Student: The target is Rpo11, a subunit of the archaeal DNA-directed RNA polymerase, and the binder is a 94-residue minibinder. The structures, and the verdicts on whether a change strengthens, weakens or preserves binding, are all computed, not measured.
Target sequence: MEIDILEENDREIKIALINQDHTIANLMKSIFLEDERIEIASYNIDHPTLSDPILHIKAKENTDLHQTINEILEKTIEEFKDLEKQFAETK
Starting binder sequence: DKLMVKLIALLFPLQFREAIRESGGKDEDEVRRAFRRKASKSHPELAEAVGEDPDDLADEVFEAIMKGPDEFHDAVAEMLKKAEKKKKKKKKHH

The two are predicted to dock like this:
């Protein structure tokens, strides 16, 4: 679909962002880097016309990777609800 | 997987935020056009799975965002449920 999980272990996950560009990949990278429990968040695009961005997230030691990613996503979704509401209210 | 669903659901808010940034955020029609360009370009497989033109899909999501976060979340969840069925064939539009 739009997301493909390429690799996953206890501390690392690599995610293909299908049909996305540098802009979206960079925003997702920034979201994860803001959380102190994340050791690495980066992306790479091997070939702009043939390759999707590959997002790489690595959690710090003693961190539940899956739960931490889930928490970060839930927080970010809630923050965007506030932006959506503010935009609609200001016309 | 629930993680994958949340990642996909985050893409639309990110594209909306970027549309606001690119357009300056002052004119709803400019934001709508920027969002449509990004969402229709980035989600062709989702549009095909739900049987919609990519531009129509983007416009529906934008309208849901303008109605409020609950409406947006419901609209995206509905689209993802339809996509999981994998039964619908692409309707070609020329």
């Amino acid at each position: 679909m739009e997301i493909d999980i390429l690799e996953e272990n206890d501390r690392e996950i690599k995610i293909a962002l299908i049909n996305q560009d540098h802009t979206i990949a960079n925003l997702m990278k920034s979201i994860f880097l803001e959380d102190e429990r994340i050791e690495i968040a980066s992306y790479n695009i091997d070939h702009p016309t043939l390759s999707d961005p590959i997002l790489h997230i690595k959690a710090k030691e003693n961190t539940d990777l899956h739960q931490t990613i889930n928490e970060i996503l839930e927080k970010t979704i809630e923050e965007f609800k506030d932006l959506e509401k503010q935009f609609a209210e200001t016309k | 997987d629930k993680l994958m669903v949340k990642l996909i659901a985050l893409l639309f808010p990110l594209q909306f935020r970027e549309a606001i940034r690119e357009s300056g955020g002052k004119d709803e029609d400019e934001v709508r056009r920027a969002f449509r360009r990004k969402a229709s370009k980035s989600h062709p497989e989702l549009a095909e799975a739900v049987g919609e033109d990519p531009d129509d899909l983007a416009d529906e999501v934008f309208e849901a965002i303008m109605k409020g976060p609950d409406e947006f979340h419901d609209a995206v969840a509905e689209m993802l449920k339809k996509a999981e069925k994998k039964k619908k064939k692409k309707k070609k539009h020329h």
Where on the target does the binder sit?

Tutor: On a largely nonpolar surface built from several pieces of Rpo11. One is the N-terminal stretch, Met1 to Ile5. Another is the loop at Ile18 to Gln20, leading into a helix that offers Ile24, Leu27, Met28 and Ile31. The third is a long helix from His66 to Ala88, with Leu73, Ile77, Phe80, Leu83 and Phe87 among charged neighbours such as Glu74, Glu84 and Lys85. In the starting model, the binder's helix 1 supplies most of the contacts, and its other helices and loops touch the edges.

Student: Start with the loop after the binder's helix 2, where His43 rests on the target's Glu2. After His43→Phe, does the binder bind the target more or less avidly?

Tutor: More avidly, by prediction, so this design becomes the current lead. Phe43 still packs on Glu2, as His43 did, so the local contact hardly explains the gain. Elsewhere, the binder's Lys6 picks up packing on Leu73 and Glu74, and its Leu10 reaches Met28. Phenylalanine's larger nonpolar surface may help, but that is an inference.

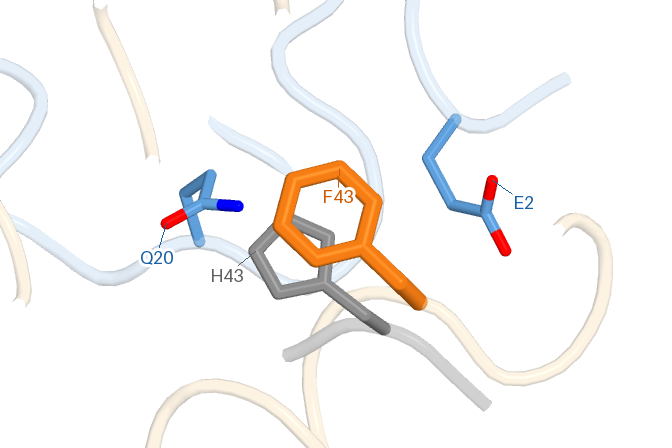
His43→Phe in the binder, with the old side chain in gray, the new one in orange, and the target's Glu2 and Gln20 in blue. Dashes in these pictures mark polar contacts in a single prediction; some don't hold up in repeat predictions, and the text doesn't count them.

Student: Next, three together: Glu28→Lys in helix 2, Ile65→Gln in helix 4 and Lys87→Arg in helix 5. Is the combination favourable or unfavourable for binding?

Tutor: Neither; it is predicted to be neutral, and the lead stays. Glu28 packs on the target's Lys91, and Lys28 packs there and on Phe87 as well. Gln65 only grazes Glu84, where Ile65 packed firmly. Residue 87 brushes Met1 before and after. Leu10 also loses Met28, and Leu80 loses Met1. Small gains and losses probably cancel.

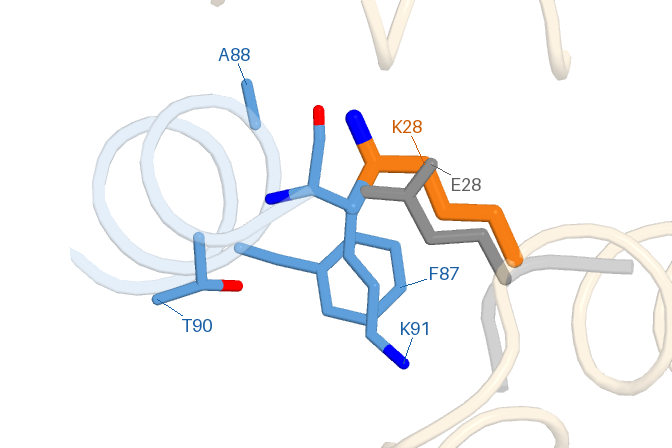
Glu28→Lys in the binder, near the target's Phe87, Ala88, Thr90 and Lys91.

Student: Staying at that position, should I expect Glu28→Asp alone to boost binding?

Tutor: No, expect no change. Asp28 keeps the packing on the target's Lys91 and adds a salt bridge to it, yet predicted binding stays level. One plausible reason is that both charged groups must give up water to pair, which can cancel the benefit. The lead keeps Glu28.

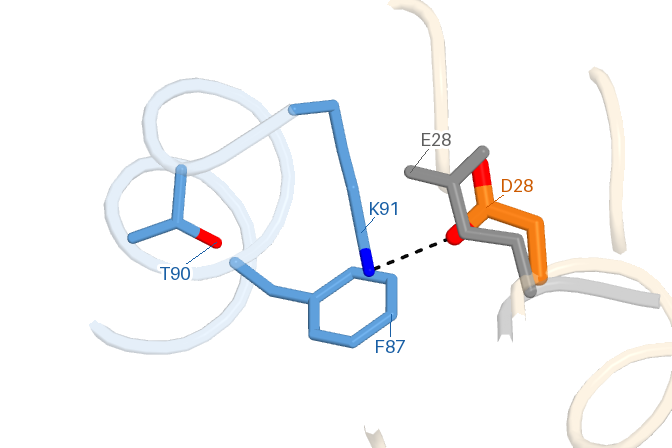
Glu28→Asp in the binder, near the target's Phe87, Thr90 and Lys91.

Student: Now a foursome: Arg17→Lys + Ile20→Phe in helix 1, Glu28→Leu in helix 2 and Phe43→Ala in the loop. Would this variant bind better or worse than the current lead?

Tutor: Far worse, according to the prediction, so it is dropped. In the lead, Arg17 packs on Phe80 and Leu83, Ile20 on Phe87, Glu28 on Lys91 and Phe43 on Glu2. The variant's modelled complex has no dependable arrangement, so there are no new contacts to compare. Ala43 does remove most of a side chain, but the four changes came together and none can be singled out.

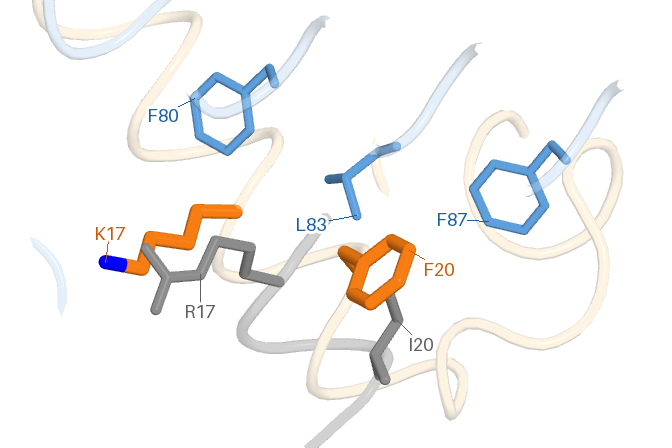
Arg17→Lys and Ile20→Phe in the binder, near the target's Phe80, Leu83 and Phe87.

Student: What verdict would you give Leu3→Tyr + Ile8→Gln in helix 1, with Lys38→Leu in helix 2?

Tutor: Unfavourable; predicted binding goes down, and the lead stands. Tyr3 looks good by itself: where Leu3 only grazed its neighbours, it packs on Ile13, His66, Ile69 and Asn70 and hydrogen-bonds to Glu8. Gln8 still touches Met1 and Ile3, as Ile8 did, but a polar side chain probably suits those nonpolar partners less well. Leu38 loses a slight contact with Asp21. Leu10 also comes off Met28, and Gln15 loses its hydrogen bond to Gln20.

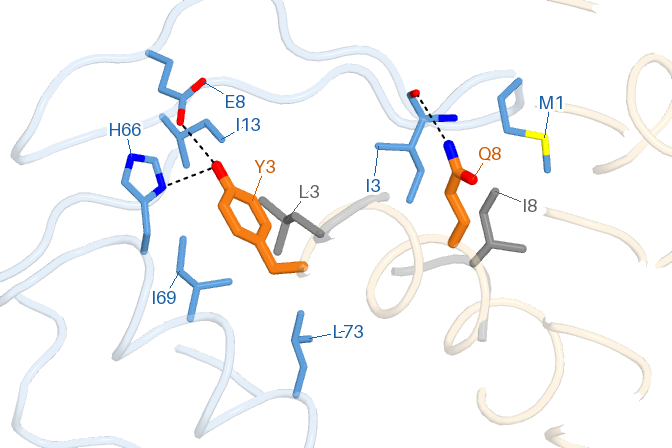
Leu3→Tyr and Ile8→Gln in the binder, near the target's Met1, Ile3, Glu8, Ile13, His66, Ile69 and Leu73.

Student: Consider Pro13→Arg + Ile20→Tyr in helix 1, plus Leu80→Trp in helix 5. Is that a neutral change as far as binding goes?

Tutor: Yes, neutral by prediction, so the lead is unchanged. Pro13 packs on Phe80; Arg13 keeps that, adds Ile77 and forms a salt bridge with Glu84. Tyr20 spreads from Phe87 onto Leu83, and Trp80 stays on Met1 like the leucine before it. Against this, Leu10 gives up Thr76 and Ile77, and Leu14 gives up Met28. The new contacts are probably offset by those lost from the nonpolar centre.

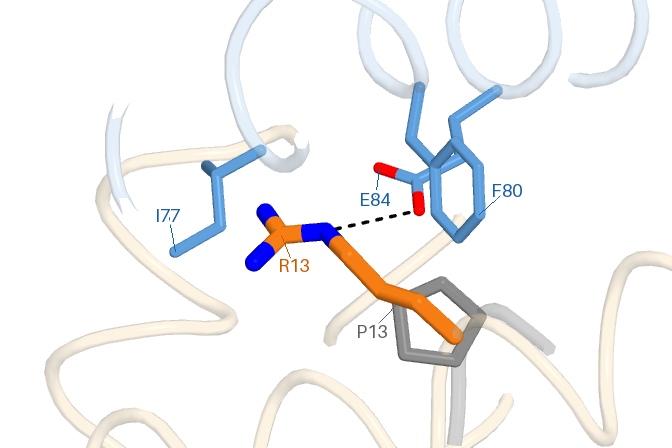
Pro13→Arg in the binder, near the target's Ile77, Phe80 and Glu84.

Student: A single substitution near the N-terminus: after Lys2→Arg, is binding more or less avid?

Tutor: Apparently neither; it is predicted to be unchanged, and the lead keeps Lys2. Neither side chain holds a steady contact with the target. Both are positively charged, so a swap out here likely has little to act on.

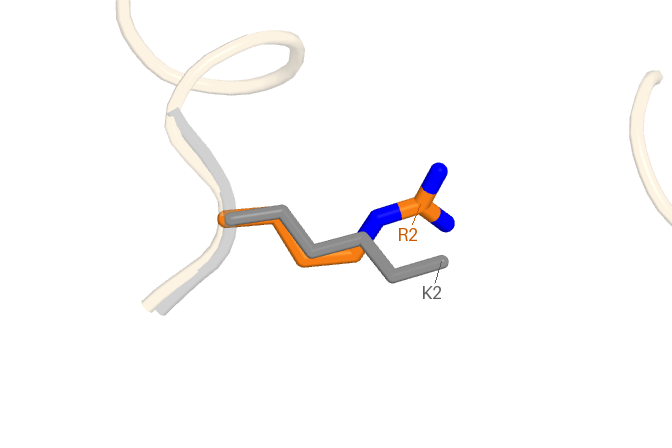
Lys2→Arg in the binder, with no target residue close enough to be drawn.

Student: And Ile8→Tyr by itself, in helix 1 against the target's N-terminus: favourable or unfavourable?

Tutor: Neither; it looks neutral in the predictions, and the lead keeps Ile8. Tyr8 stays packed on Met1 and Ile3, and its side chain adds a hydrogen bond to the backbone of Glu2. Meanwhile Leu10 loses Met28 and Ile77, and Leu80 loses Met1. The new bond may be paid for by that lost packing.

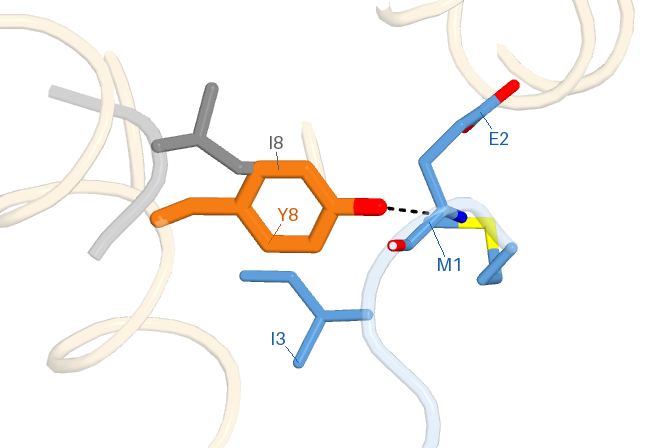
Ile8→Tyr in the binder, near the target's Met1, Glu2 and Ile3.

Student: Should I expect a boost from Leu14→Ser in helix 1, Gly25→Asn in the following loop and Pro69→Tyr in helix 5?

Tutor: No, expect a large decline. The lead stays. Its Leu14 sits among Leu27, Met28, Ile31 and Phe80, Gly25 only grazes Phe87, and Pro69 packs on Lys81 and Lys85. With all three changed, the model finds no reliable placement. Putting small, polar serine in that nonpolar pocket is a likely contributor, though the trio was never separated.

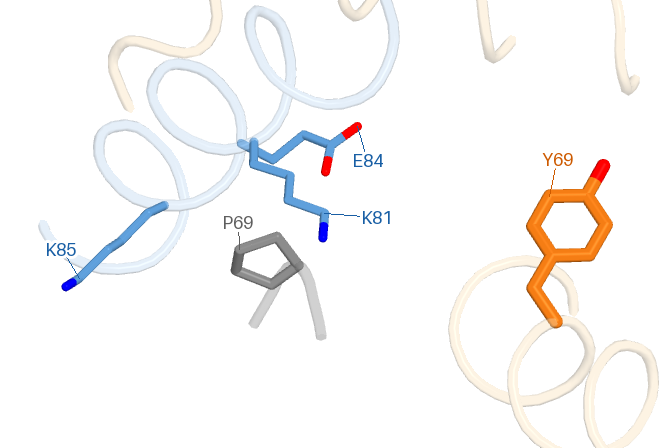
Pro69→Tyr in the binder, with the variant laid onto the earlier design's pose, near the target's Lys81, Glu84 and Lys85.

Student: Would Leu3→Phe + Leu11→Thr + Glu45→Phe + Leu80→Met do better or worse than the current lead?

Tutor: Far worse, by prediction, and it isn't kept. In the lead, Leu3 only skims the target, Leu11 packs on Ile3 and Leu80 on Met1. Glu45, at the start of helix 3, does more: its side chain hydrogen-bonds to the backbone of Met1, while its own backbone bonds to Glu2. The variant has no trustworthy pose. Phe45 cannot make that side-chain hydrogen bond, which may matter, but the four effects cannot be untangled.

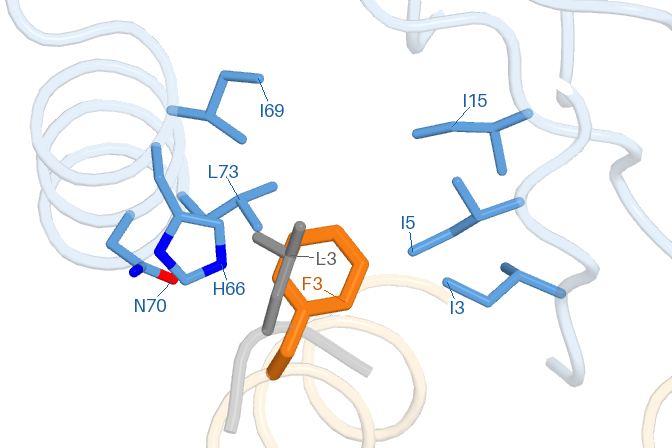
Leu3→Phe in the binder, near the target's Ile3, Ile5, Ile15, His66, Ile69, Asn70 and Leu73.

Student: What verdict for Leu10→Glu in helix 1, Phe43→Tyr in the loop, Glu45→Lys in helix 3 and Met66→Leu in helix 4?

Tutor: Strongly unfavourable; predicted binding drops a long way, and the lead holds. Leu10 packs on Met28, Thr76, Ile77 and Phe80, Phe43 on Glu2, and Met66 on Phe87, Ala88 and Lys91, while Glu45 has the bonds just described. Again the variant's pose cannot be trusted. A negative charge at position 10, facing mostly nonpolar side chains, is a reasonable suspect but not a proven one.

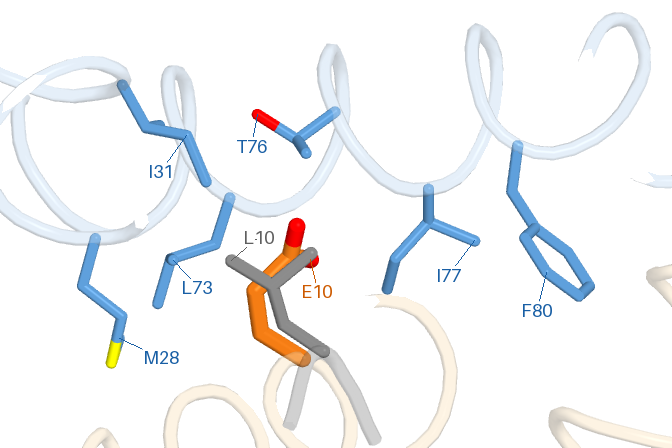
Leu10→Glu in the binder, near the target's Met28, Ile31, Leu73, Thr76, Ile77 and Phe80.

Student: Three more in helix 1: Lys6→Trp + Ala9→Ser + Arg17→Glu. Is this neutral?

Tutor: No, it's predicted to be detrimental, so the lead remains. Lys6 hydrogen-bonds to Asn70 and pairs with Glu74 in a salt bridge. Trp6 packs on Leu73, Glu74 and Ile77 but loses both polar links. Ser9 grazes Ile77 just as Ala9 did, and Glu17 keeps Phe80 but drops Leu83. Losing the positive charge opposite Glu74 probably hurts, although Arg17→Glu may share the blame.

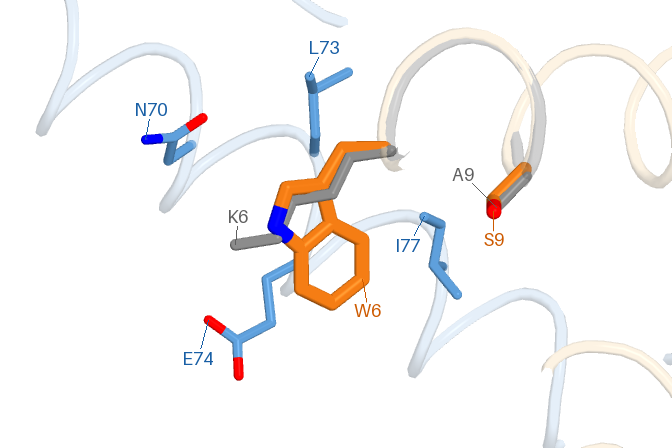
Lys6→Trp and Ala9→Ser in the binder, near the target's Asn70, Leu73, Glu74 and Ile77.

Student: Now Ile8→Tyr returns with company: Pro13→Leu and Ile20→Leu in helix 1, and Lys26→Gly in the loop after it. Does the binder bind more or less avidly?

Tutor: More avidly, it is predicted, and this becomes the current lead. Tyr8 packs on Met1, Glu2 and Ile3 and hydrogen-bonds to the backbone of Glu2 and Ile3. Leu13 covers Ile77 and Glu84 as well as Phe80, Leu20 adds Leu83 to Phe87, and Gly26 grazes Phe87. Broader nonpolar coverage by the two leucines may be what helps. Tyr8 alone was neutral, so the gain belongs to the group.

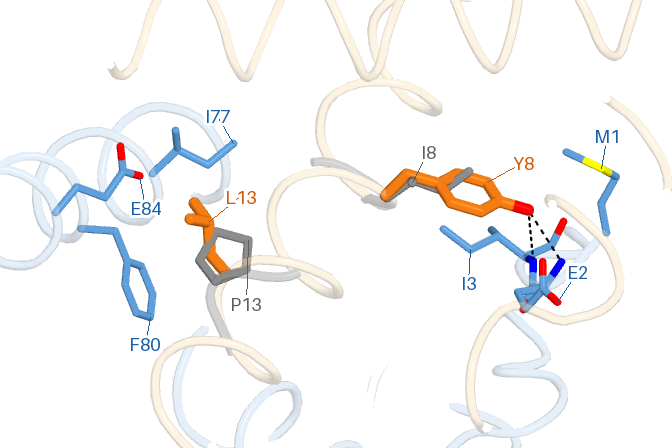
Ile8→Tyr and Pro13→Leu in the binder, near the target's Met1, Glu2, Ile3, Ile77, Phe80 and Glu84.

Student: On this new lead, are Ala9→Phe + Glu18→Phe in helix 1 and Glu45→Lys in helix 3 favourable?

Tutor: Unfavourable, by prediction; the lead stays. Phe9 packs firmly on Ile77, which Ala9 only grazed, but Phe18 loses Glu18's contact with Thr23. Lys45 keeps its backbone hydrogen bond to Glu2 and adds packing on Ile18, yet loses the side-chain bond to Met1's backbone. Glu45 sits close to Glu2, a like charge, so lysine might have seemed an improvement. The lost hydrogen bond may outweigh that, but the three changes are not separated.

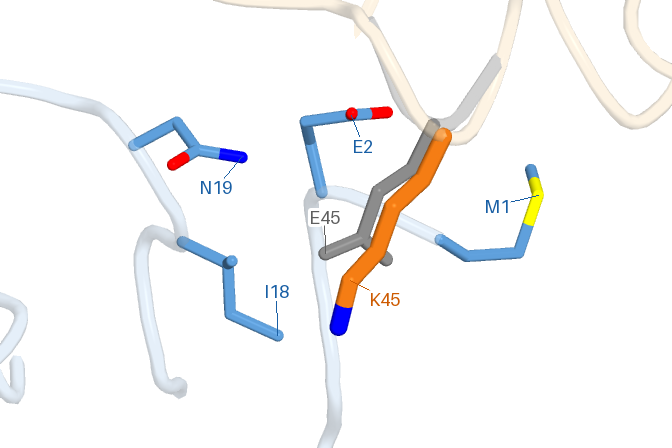
Glu45→Lys in the binder, near the target's Met1, Glu2, Ile18 and Asn19.

Student: Should I expect a boost from reshaping helix 1 with Leu13→Phe + Leu14→Phe + Phe16→Gln + Leu20→Val?

Tutor: No, expect a decline; the lead is kept. Phe13 loses Ile77, and Phe14 gains Met28 but loses Ile24. Phe16 and Leu20 both pack on Phe87, and Leu20 on Leu83 too; Gln16 and Val20 hold no steady contact. The binder's Val31 also leaves Phe87. A polar side chain and a smaller one probably leave Phe87 poorly covered.

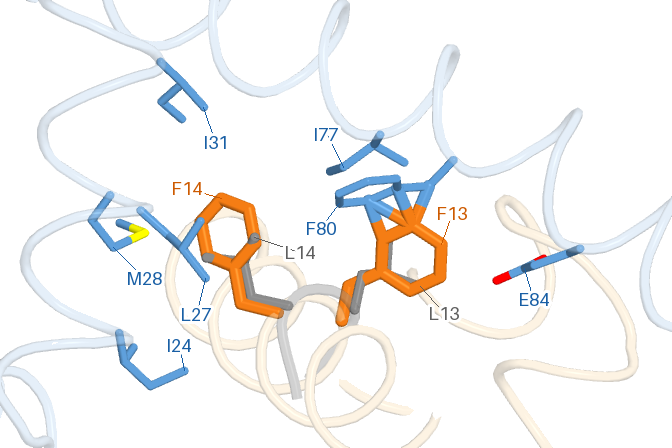
Leu14→Phe and Leu13→Phe in the binder, near the target's Ile24, Leu27, Met28, Ile31, Ile77, Phe80 and Glu84.

Student: Would Lys2→Arg + Glu28→Arg + Met66→Leu be better or worse than the current lead?

Tutor: Better, by prediction, and it takes over as the lead. Arg28 keeps Glu28's packing on Phe87 and Lys91, and its side chain adds hydrogen bonds to the backbone of Ala88 and Thr90. Leu66 stays on Phe87 as Met66 did, and Arg2 still touches nothing steadily. Leu10 and Leu14 also gain Met28, and Phe16 gains Leu83. The new hydrogen bonds are the likeliest help, though the trio was judged together.

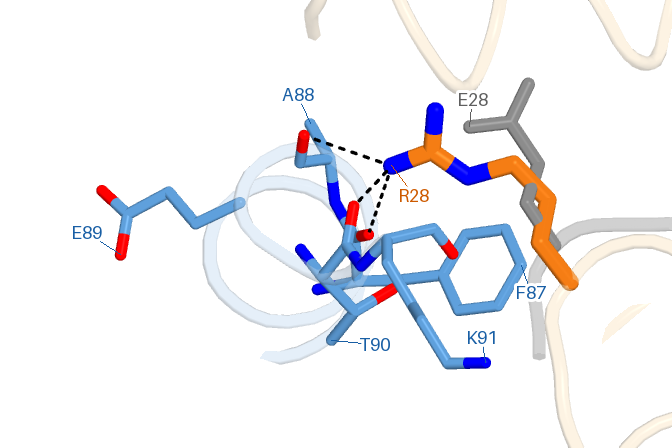
Glu28→Arg in the binder, near the target's Phe87, Ala88, Glu89, Thr90 and Lys91.

Student: What verdict for Tyr8→Ile + Gln15→Glu in helix 1, Phe43→His in the loop and Glu45→Asp in helix 3?

Tutor: Unfavourable; predicted binding goes down, and the lead survives. Ile8 keeps only Ile3, losing Met1, Glu2 and both backbone hydrogen bonds. Glu15 still bonds to Gln20 but leaves Ile24. His43 merely grazes Glu2. Asp45 retains its backbone bond to Glu2 but loses its side-chain bond to Met1, perhaps because aspartate is shorter. The decline can't be pinned on any one of them.

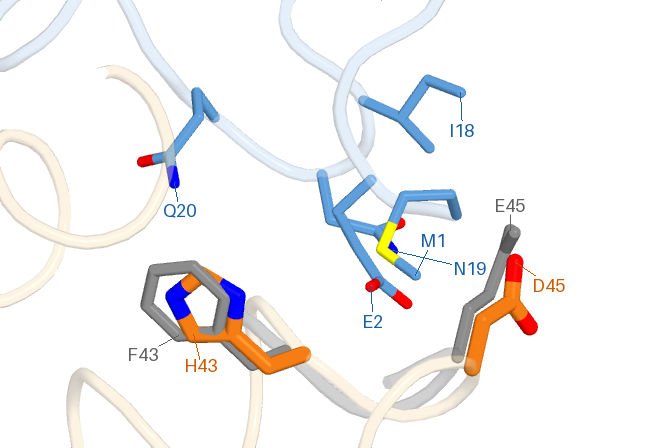
Glu45→Asp and Phe43→His in the binder, near the target's Met1, Glu2, Ile18, Asn19 and Gln20.

Student: Last, Leu10→Met + Arg17→Gln + Glu18→Gln, all in helix 1. Is that neutral?

Tutor: No, it's predicted to be detrimental. Met10 gains Leu73 and Ile77 but loses Phe80. Gln17 keeps Phe80 and drops Leu83, while Gln18 keeps Leu27 and adds Thr23. Further off, Leu13 loses Glu84 and Arg28 loses its bond to Ala88. Weaker cover over Phe80 and Leu83 is a plausible cause, no more than that.

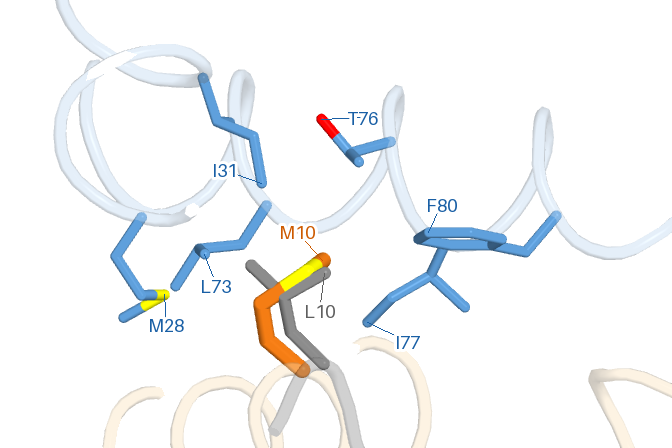
Leu10→Met in the binder, near the target's Met28, Ile31, Leu73, Thr76, Ile77 and Phe80.

Student: So which design ends up best?

Tutor: The one carrying Lys2→Arg, Ile8→Tyr, Pro13→Leu, Ile20→Leu, Lys26→Gly, Glu28→Arg, His43→Phe and Met66→Leu. It is predicted to bind far better than the start, with a confidently modelled interface.
Final binder sequence: DRLMVKLYALLFLLQFREALRESGGGDRDEVRRAFRRKASKSFPELAEAVGEDPDDLADEVFEAILKGPDEFHDAVAEMLKKAEKKKKKKKKHH

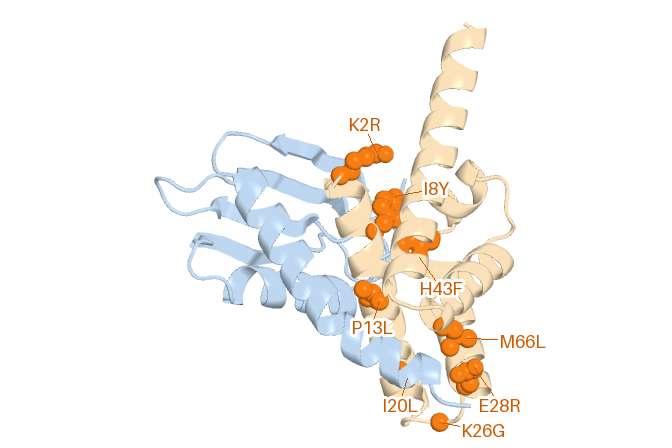
The whole final complex, with the target in pale blue, the binder in pale orange, and the side chains that differ from the start as orange spheres.

Student: What does this target want from a binder?

Tutor: The predictions favor a helix 1 with a nonpolar face. Leu10 and Leu14 fill the groove between the target's two helices, around Met28, Ile31 and Phe80; glutamate or methionine at 10, and serine or phenylalanine at 14, appear only in losing groups. Leucines at 13 and 20 extend that cover towards Ile77, Leu83 and Phe87, and arrived in a winning group.

Polar side chains seem to pay where they have a definite partner. Lys6 meets Asn70 and Glu74, and Glu45 reaches the backbone of Met1; every replacement tried at either position sat in a losing group. Arg28 bonds to the backbone near the end of the long helix, whereas lysine, in a group, and aspartate, alone, were neutral there. Tyr8 bonds to the N-terminal backbone, but was neutral alone. Arg17 is also best left in place, since lysine, glutamate and glutamine all came with losses.

At 43, phenylalanine is the clearest lesson, because its gain over histidine was seen in isolation. Position 2 hardly matters. What to avoid, then, is polar or undersized side chains against the nonpolar helices, and trading a well-partnered polar group for bulk. Most of these changes were tested in groups, so treat the advice on single positions as tentative, and all of it as prediction until binding is measured.